# Mutations in a minibinder designed against single-stranded DNA-binding protein

The target is single-stranded DNA-binding protein from Pseudomonadota.

Target sequence: MQNLFIGKGNLGDSPTLKRIPRKNNSGEEFSVCSMRVYFGRYGVDQATGEVGQIGGFWREVEIYGSKAEACAQFLRKGARVLVIGEERDFFAKDETTNAEVQVIKIVAEDVALQLTRIESITYKQANRPAAARDQDEPSEEDVPA

Starting binder sequence: GYLELVDEEKIRRVVRRKYEKRGLKVKKIDVALLDVEEYNFVSINIEVIFKDGSVKQINVYVTYEKLEEENQ

Predicted complex (target, then binder):
Amino acid sequence: MQNLFIGKGNLGDSPTLKRIPRKNNSGEEFSVCSMRVYFGRYGVDQATGEVGQIGGFWREVEIYGSKAEACAQFLRKGARVLVIGEERDFFAKDETTNAEVQVIKIVAEDVALQLTRIESITYKQANRPAAARDQDEPSEEDVPA
Amino acid sequence: GYLELVDEEKIRRVVRRKYEKRGLKVKKIDVALLDVEEYNFVSINIEVIFKDGSVKQINVYVTYEKLEEENQ
Repeated sequence: MQNLFIGKGNLGDSPTLKRIPRKNNSGEEFSVCSMRVYFGRYGVDQATGEVGQIGGFWREVEIYGSKAEACAQFLRKGARVLVIGEERDFFAKDETTNAEVQVIKIVAEDVALQLTRIESITYKQANRPAAARDQDEPSEEDVPA
Repeated sequence: GYLELVDEEKIRRVVRRKYEKRGLKVKKIDVALLDVEEYNFVSINIEVIFKDGSVKQINVYVTYEKLEEENQ
């Protein structure tokens, strides 16, 4: 991974999910999730002495595969996340001036929801025992006396 | 490479027409390309800047396979 990026920020809007068909004709799809994240900093404002936001920047963040599906399912506008990934810089041209414009994206390896504002979490249950008829394991009573 | 197969000017024309049909006045459209070699596609970021100063971001993803088909 080149140009490592690690930062905490808040989603500006709910993520956008797109699914891209793959060539292999298996019906397999590849998922891309895109989100805008504001990476703000908190600290003491030296002019006022008050604690608050003292700066920040917006970044487009993309994540792929099953993690993209999870991001789209669970993240919402305002969610606070830790983003780990690669910062990629490329240049575009301004249509009017033809000047090069630097565009920065983050290709995320992971996006982790921060816990400080979560009231509850429910996990998927592991594999359930077989149907109710299998919940009653054979007992000594099932064996003819 | 695959970035050269993307027709940026066509993208600008199509997007401009889409918004202008809605009566929105487009100031400019910036297109940026990212080659995502790990997954064999190009990520296309389109920034539409309107004359009132508002901005809209559009993300489009085109696979290498589709780019090759369109450039046969």

All structures and binding outcomes described here are computed predictions, and none has been measured.

## 1. Alanine 32 to lysine

Mutating alanine 32 to lysine, in the binder's first strand, leaves the design behind the starting template in the prediction. Ala32 rests against target Phe90 and Val103, whereas the mutant cannot be placed reliably on the target. A long, charged side chain probably suits this hydrophobic patch poorly.

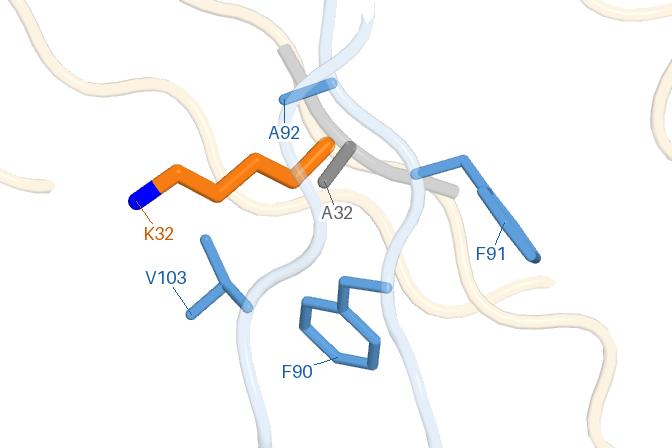
Alanine 32 to lysine beside target Phe90, Phe91, Ala92 and Val103, with the old side chain gray, the new one orange and target residues blue. Each close-up shows one of several predicted models, with close polar atoms joined by dashes; the text follows the consensus of the predictions, so the two can differ.

## 2. Valine 36 to phenylalanine

With valine 36 changed to phenylalanine, further along the first strand, the mutant comes out behind in the prediction. Val36 lies against target Tyr64. The larger ring may not fit there, although the mutant's binding mode is too uncertain to show a clash.

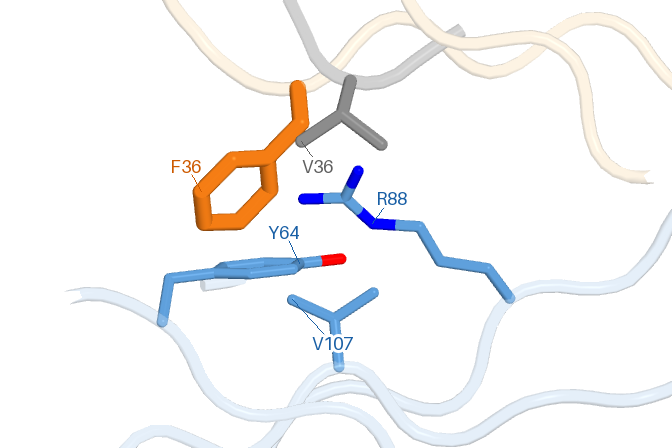
Valine 36 to phenylalanine, overlaid on the template's pose, with target Tyr64, Arg88 and Val107.

## 3. Asparagine 45 to isoleucine and serine 54 to arginine

This mutant combines asparagine 45 to isoleucine in the second strand with serine 54 to arginine in the third, and it trails the template in the prediction. Asn45 only grazes target Lys105, and Ser54 has no lasting contact with the target. No dependable complex emerges, so the contacts neither explain the setback nor assign it to one mutation.

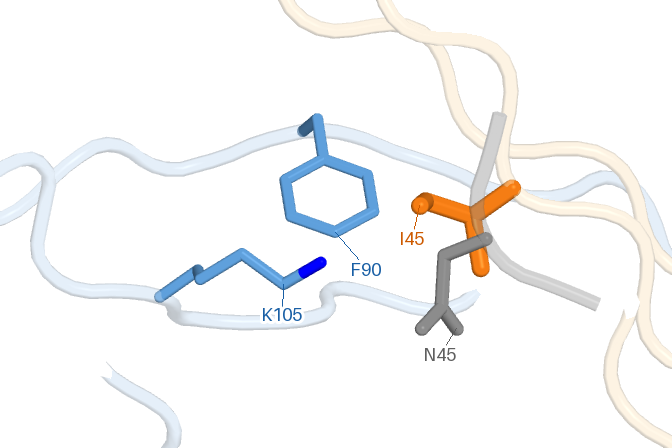
Asparagine 45 to isoleucine, with target Phe90 and Lys105.

## 4. Lysine 25 to proline

Changing lysine 25 to proline, in a binder loop, comes out about level in the prediction, and the template is kept. Lys25 has no consistent partner on the target, which fits a neutral result. This mutant's placement is also uncertain, so such uncertainty need not signal a worse outcome.

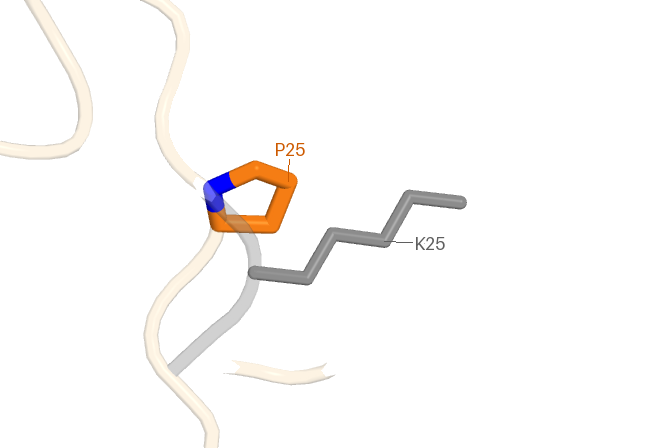
Lysine 25 to proline, with no target residue near enough to draw.

## 5. Leucine 33 to valine and valine 36 to phenylalanine

Two first-strand mutations, leucine 33 to valine and valine 36 to phenylalanine, together fall behind in the prediction. In the template, Leu33 just brushes target Phe90 and Val36 meets target Tyr64; the mutant has no reliable pose. Phenylalanine 36 is unfavorable alone and may account for the result, while the effect of valine 33 remains unresolved.

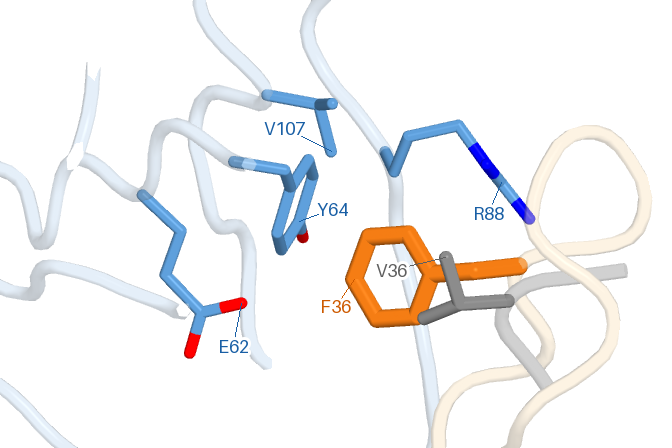
Valine 36 to phenylalanine, with target Glu62, Tyr64, Arg88 and Val107.

## 6. Phenylalanine 41 to isoleucine

Phenylalanine 41 to isoleucine, in the second strand, comes out far ahead in the prediction and gives the new template. Phe41 contacts target Phe30, Val32 and Tyr64. Ile41 keeps the aromatic partners but gives up Val32, and elsewhere binder Ala32 gains contact with target Ala92. A smaller, branched hydrophobic residue that favors strands may let the binder settle more closely against the target's sheet.

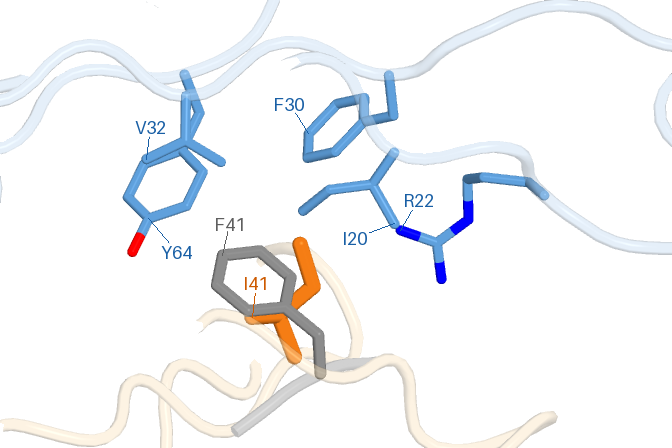
Phenylalanine 41 to isoleucine, with target Ile20, Arg22, Phe30, Val32 and Tyr64.

## 7. Asparagine 59 to aspartate

The prediction puts asparagine 59 to aspartate, in the third strand, behind the template. Both residues hydrogen bond through their backbone to target Lys18. Aspartate gains a salt bridge to target Lys105, but loses the hydrogen bond to target Glu60 and brings negative charge near both Glu60 and Glu62. Binder Ser43 also loses its hydrogen bond to Lys105. A neutral amide, which can both donate and accept hydrogen bonds, seems better suited to these mixed charges.

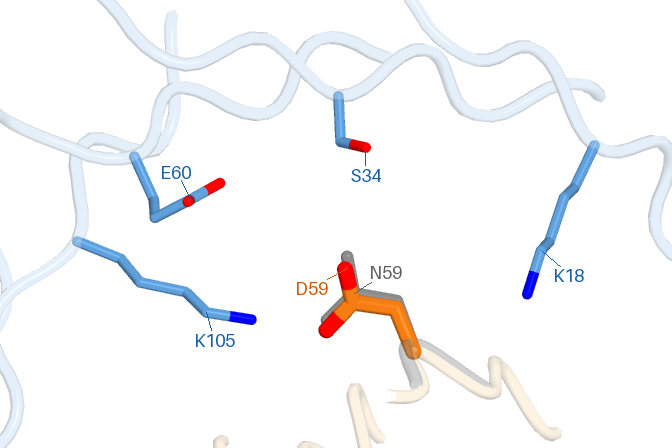
Asparagine 59 to aspartate, with target Lys18, Ser34, Glu60 and Lys105.

## 8. Threonine 63 to alanine

Mutating threonine 63 to alanine, in the third strand, moves the design ahead in the prediction, and the mutation is carried forward. Thr63 only skims target Ile20, Pro21 and Arg22, whereas Ala63 sits against Arg22. Binder Glu65 gains a salt bridge to that arginine, while target Lys105 gains packing from binder Asn45 and a hydrogen bond from binder Asn59. Removing bulk plausibly allows a closer approach to the target loop.

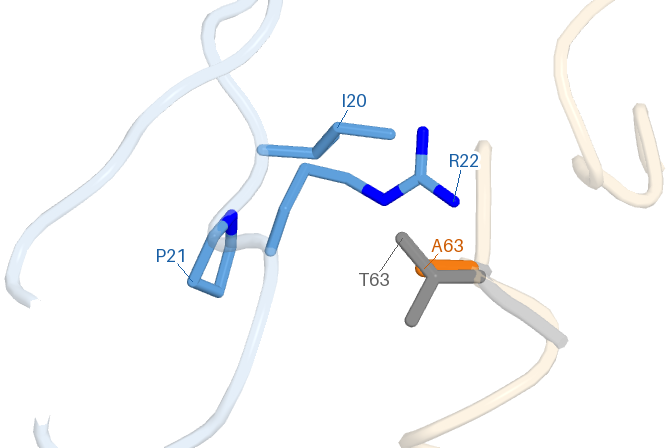
Threonine 63 to alanine, with target Ile20, Pro21 and Arg22.

## 9. Lysine 28 to leucine and tyrosine 39 to arginine

Pairing lysine 28 to leucine in the first strand with tyrosine 39 to arginine in a loop leaves the mutant far behind in the prediction. Lys28 forms a salt bridge with target Asp94, while Leu28 scarcely reaches target Glu95 and Thr96. Arg39 retains the tyrosine's packing against target Phe30 and Tyr64, but not its backbone hydrogen bond to target Arg22. Binder Asp30, Ala32 and Asn45 also lose contacts, though Ser43 and Asn59 gain some. Either mutation, or both, could be responsible.

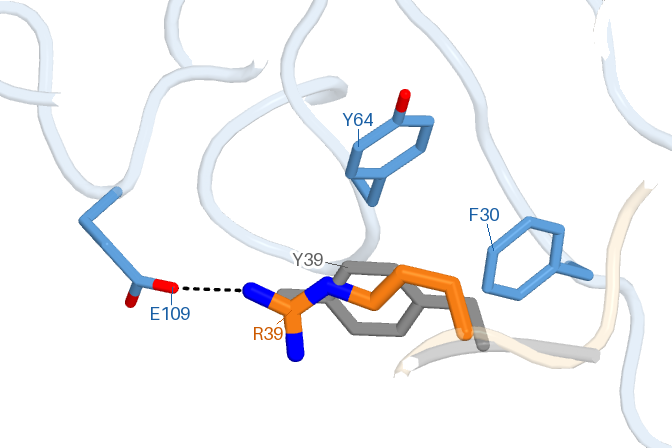
Tyrosine 39 to arginine, with target Phe30, Tyr64 and Glu109.

## 10. Asparagine 59 to aspartate

On the template that now carries Ala63, asparagine 59 to aspartate again comes out behind in the prediction. The backbone bond to target Lys18 persists, but hydrogen bonds to target Glu60 and Lys105 give way to a salt bridge with Lys105 alone. Both aspartate mutants lose the link to Glu60, suggesting that a hydrogen bond donor matters more here than a charge pair.

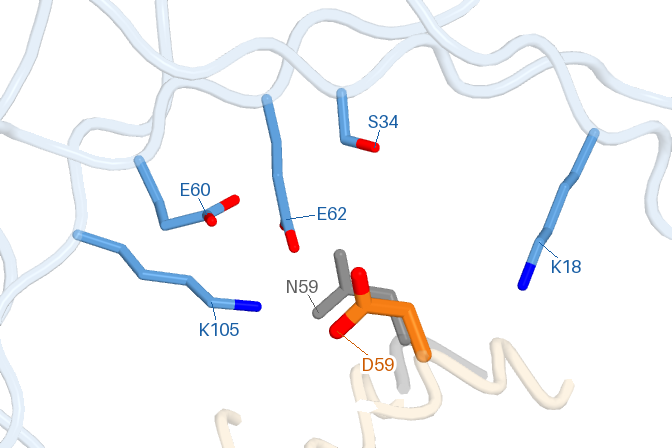
Asparagine 59 to aspartate, with target Lys18, Ser34, Glu60, Glu62 and Lys105.

## 11. Isoleucine 41 to phenylalanine and glutamate 65 to tyrosine

The mutant carrying isoleucine 41 to phenylalanine and, in the second helix, glutamate 65 to tyrosine lands far behind in the prediction. In the template, Ile41 contacts target Ile20, Phe30 and Tyr64, while Glu65 pairs with target Arg22 and hydrogen bonds to the backbone of target Lys23. The mutant has no trustworthy pose. Undoing the favorable change at position 41 probably contributes, and removing an acid beside the basic loop may add to the cost.

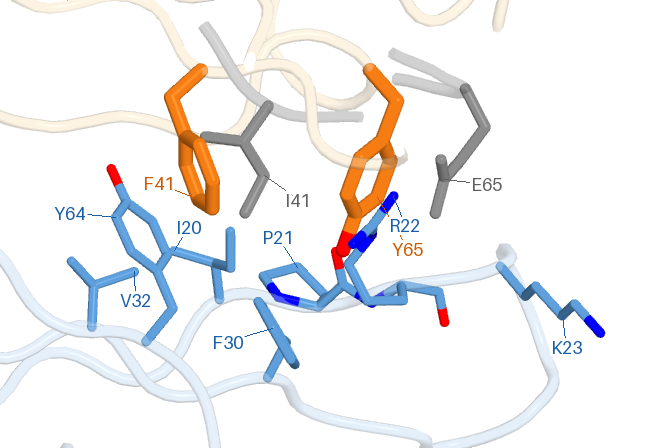
Isoleucine 41 to phenylalanine and glutamate 65 to tyrosine, overlaid on the template's pose, with target Ile20, Arg22, Lys23, Phe30 and Tyr64.

## 12. Alanine 32 to isoleucine and asparagine 45 to arginine

Together, alanine 32 to isoleucine and asparagine 45 to arginine put the design far behind in the prediction. Ala32 nestles among target Phe90, Ala92 and Val103, and Asn45 lies against target Lys105. Isoleucine may overfill the first site and arginine may repel the lysine, but the mutant's placement is unresolved and the two effects cannot be separated.

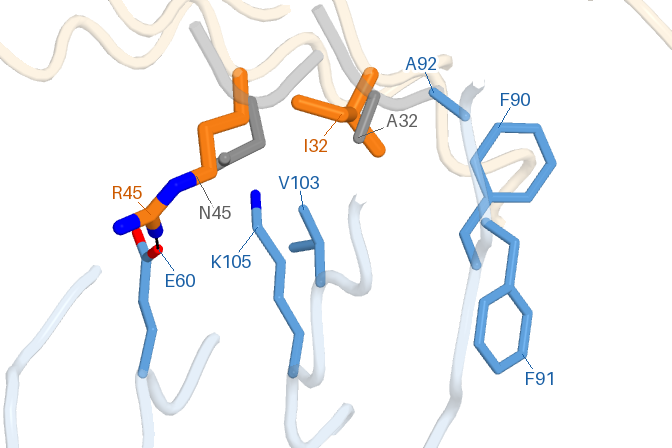
Alanine 32 to isoleucine and asparagine 45 to arginine, with target Glu60, Phe90, Ala92, Val103 and Lys105.

## 13. Aspartate 30 to arginine and valine 31 to tryptophan

The first-strand pair aspartate 30 to arginine and valine 31 to tryptophan finishes behind in the prediction. Asp30 sits near the like-charged target Asp94 and hydrogen bonds to the backbone of target Glu95; Arg30 instead leans on Asp94. Where Val31 makes only marginal contact, Trp31 lies along target Lys93 to Glu95 and pairs its backbone with that of Lys93. Polar contacts appear elsewhere, but binder Lys28 loses packing against Asp94, and binder Asn45 and Asn59 lose contacts with target Lys105. These losses may outweigh the gains.

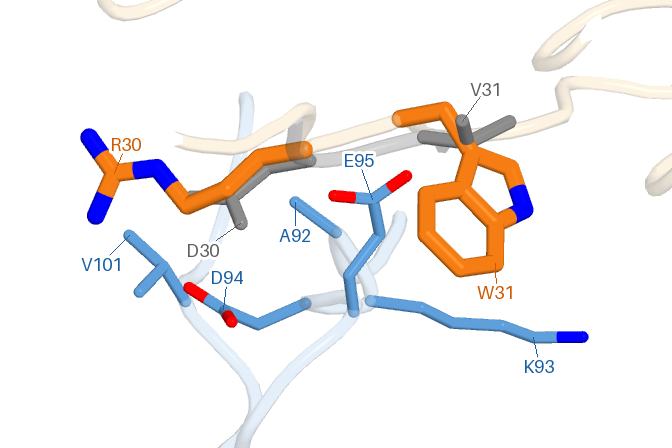
Aspartate 30 to arginine and valine 31 to tryptophan, with target Ala92, Lys93, Asp94, Glu95 and Val101.

## 14. Asparagine 45 to isoleucine

Made alone, asparagine 45 to isoleucine comes out far behind in the prediction. Ile45 keeps the asparagine's contact with target Lys105 and adds target Phe90. Elsewhere, binder Asp30 gains packing against target Asp94, and binder Tyr61 loses packing against target Glu62. A polar residue may be preferred beside the lysine, although the contacts do not explain so large an effect.

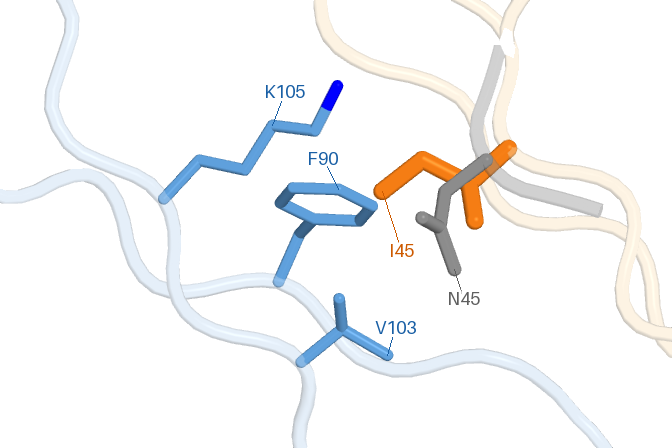
Asparagine 45 to isoleucine, with target Phe90, Val103 and Lys105.

## 15. Leucine 34 to alanine

Shortening leucine 34 to alanine, in the first strand, drops the mutant far behind in the prediction. Leu34 spans target Arg88 and Phe90, while alanine reaches only Phe90, and binder Lys28 loses packing against target Asp94. Binder Leu33 gains a backbone hydrogen bond with target Phe91, and binder Asp35 and Glu37 gain polar contacts with Arg88. These apparently cannot replace the leucine's nonpolar surface.

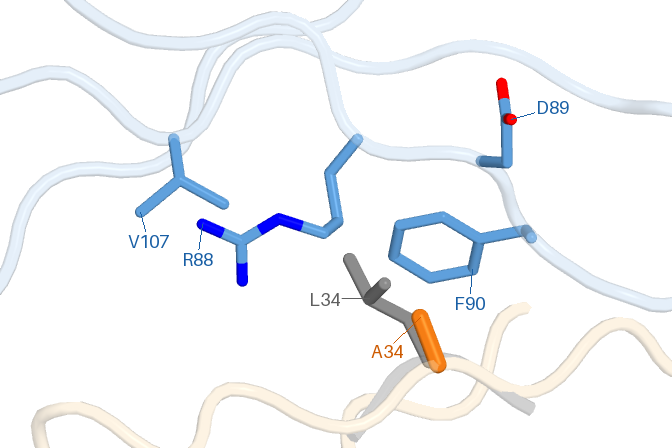
Leucine 34 to alanine, with target Arg88, Asp89, Phe90 and Val107.

## 16. Isoleucine 29 to valine and aspartate 30 to leucine

With isoleucine 29 to valine and aspartate 30 to leucine, both in the first strand, the mutant comes out ahead in the prediction and becomes the template. Both positions give up hydrogen bonds to target Glu95, and Val29 has no persistent contact. Leu30 rests against target Asp94 and Val101, removing a close approach of negative charges. Binder Arg12 gains a salt bridge to Glu95, while binder Asn45 gains packing with target Val103 and a hydrogen bond to target Lys105. Trading repulsion for packing is a plausible cause, but neither mutation is tested alone.

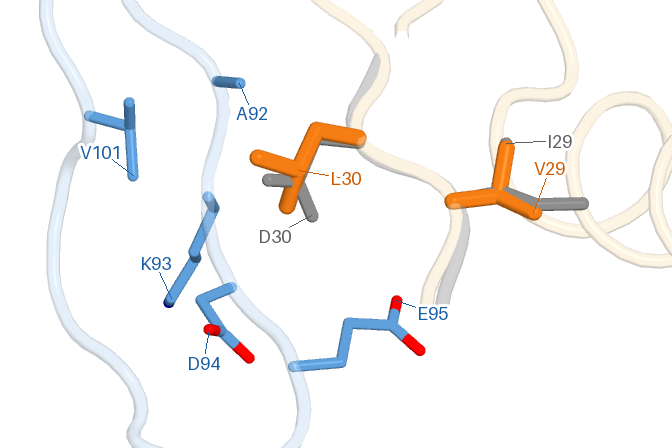
Isoleucine 29 to valine and aspartate 30 to leucine, with target Ala92, Lys93, Asp94, Glu95 and Val101.

## 17. Asparagine 45 to isoleucine

On the updated template, asparagine 45 to isoleucine once more falls far behind in the prediction. Ile45 still touches target Phe90 and Lys105, but lacks the asparagine's contact with target Val103 and its hydrogen bond to Lys105. Binder Val29 and Ser43 gain hydrogen bonds, yet binder Asn59 loses its bond to Lys105, and binder Tyr61 again loses packing against target Glu62. This recurring loss suggests that isoleucine disturbs the fit of the neighboring strand.

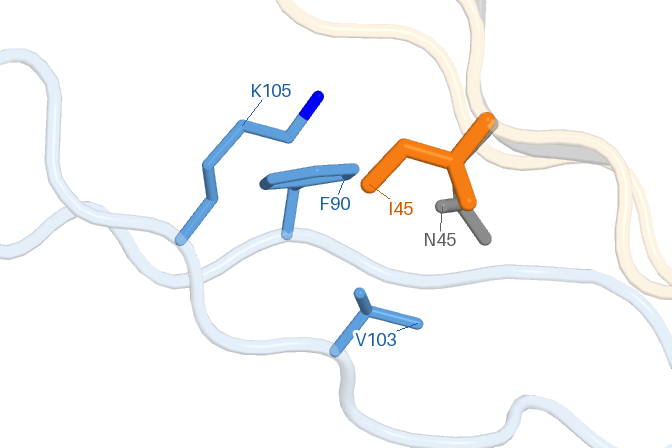
Asparagine 45 to isoleucine, beside target Phe90, Val103 and Lys105.

## Final design and the target's preferences

The best design is mutant 16, which comes out far ahead of the start in the prediction and has a confidently modelled interface. It carries isoleucine 29 to valine, aspartate 30 to leucine, phenylalanine 41 to isoleucine and threonine 63 to alanine.

Final binder sequence: GYLELVDEEKIRRVVRRKYEKRGLKVKKVLVALLDVEEYNIVSINIEVIFKDGSVKQINVYVAYEKLEEENQ

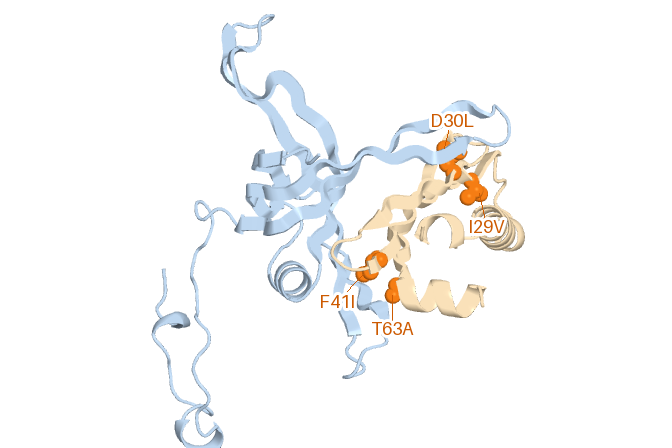
The final complex, with the target pale blue, the binder pale orange and the side chains that differ from the start as orange spheres.

The predictions favor hydrophobic side chains of closely matched size along the binder's strands: a small Ala32 against target Phe90, Ala92 and Val103, a longer Leu34 across target Arg88 and Phe90, and a compact Val36 at target Tyr64. Isoleucine at position 41, which finally rests against target Ile20 and Arg22, gives the largest predicted gain, and a small residue suits position 63 beside Arg22. Leu30, accompanied by Val29, is favored near target Asp94 and Val101. Binder Tyr39 and Tyr61 supply aromatic packing, though neither is varied alone.

The favored polar pattern keeps neutral amides at binder positions 45 and 59, around target Lys105 and Glu60. It also retains complementary charges, with binder Lys28 facing target Asp94 and binder Glu65 facing target Arg22, although these are changed only in double mutants. The predictions argue against lysine at binder position 32, alanine at 34, phenylalanine at 36 or 41, isoleucine at 45 and aspartate at 59, even where such a mutation brings new contacts.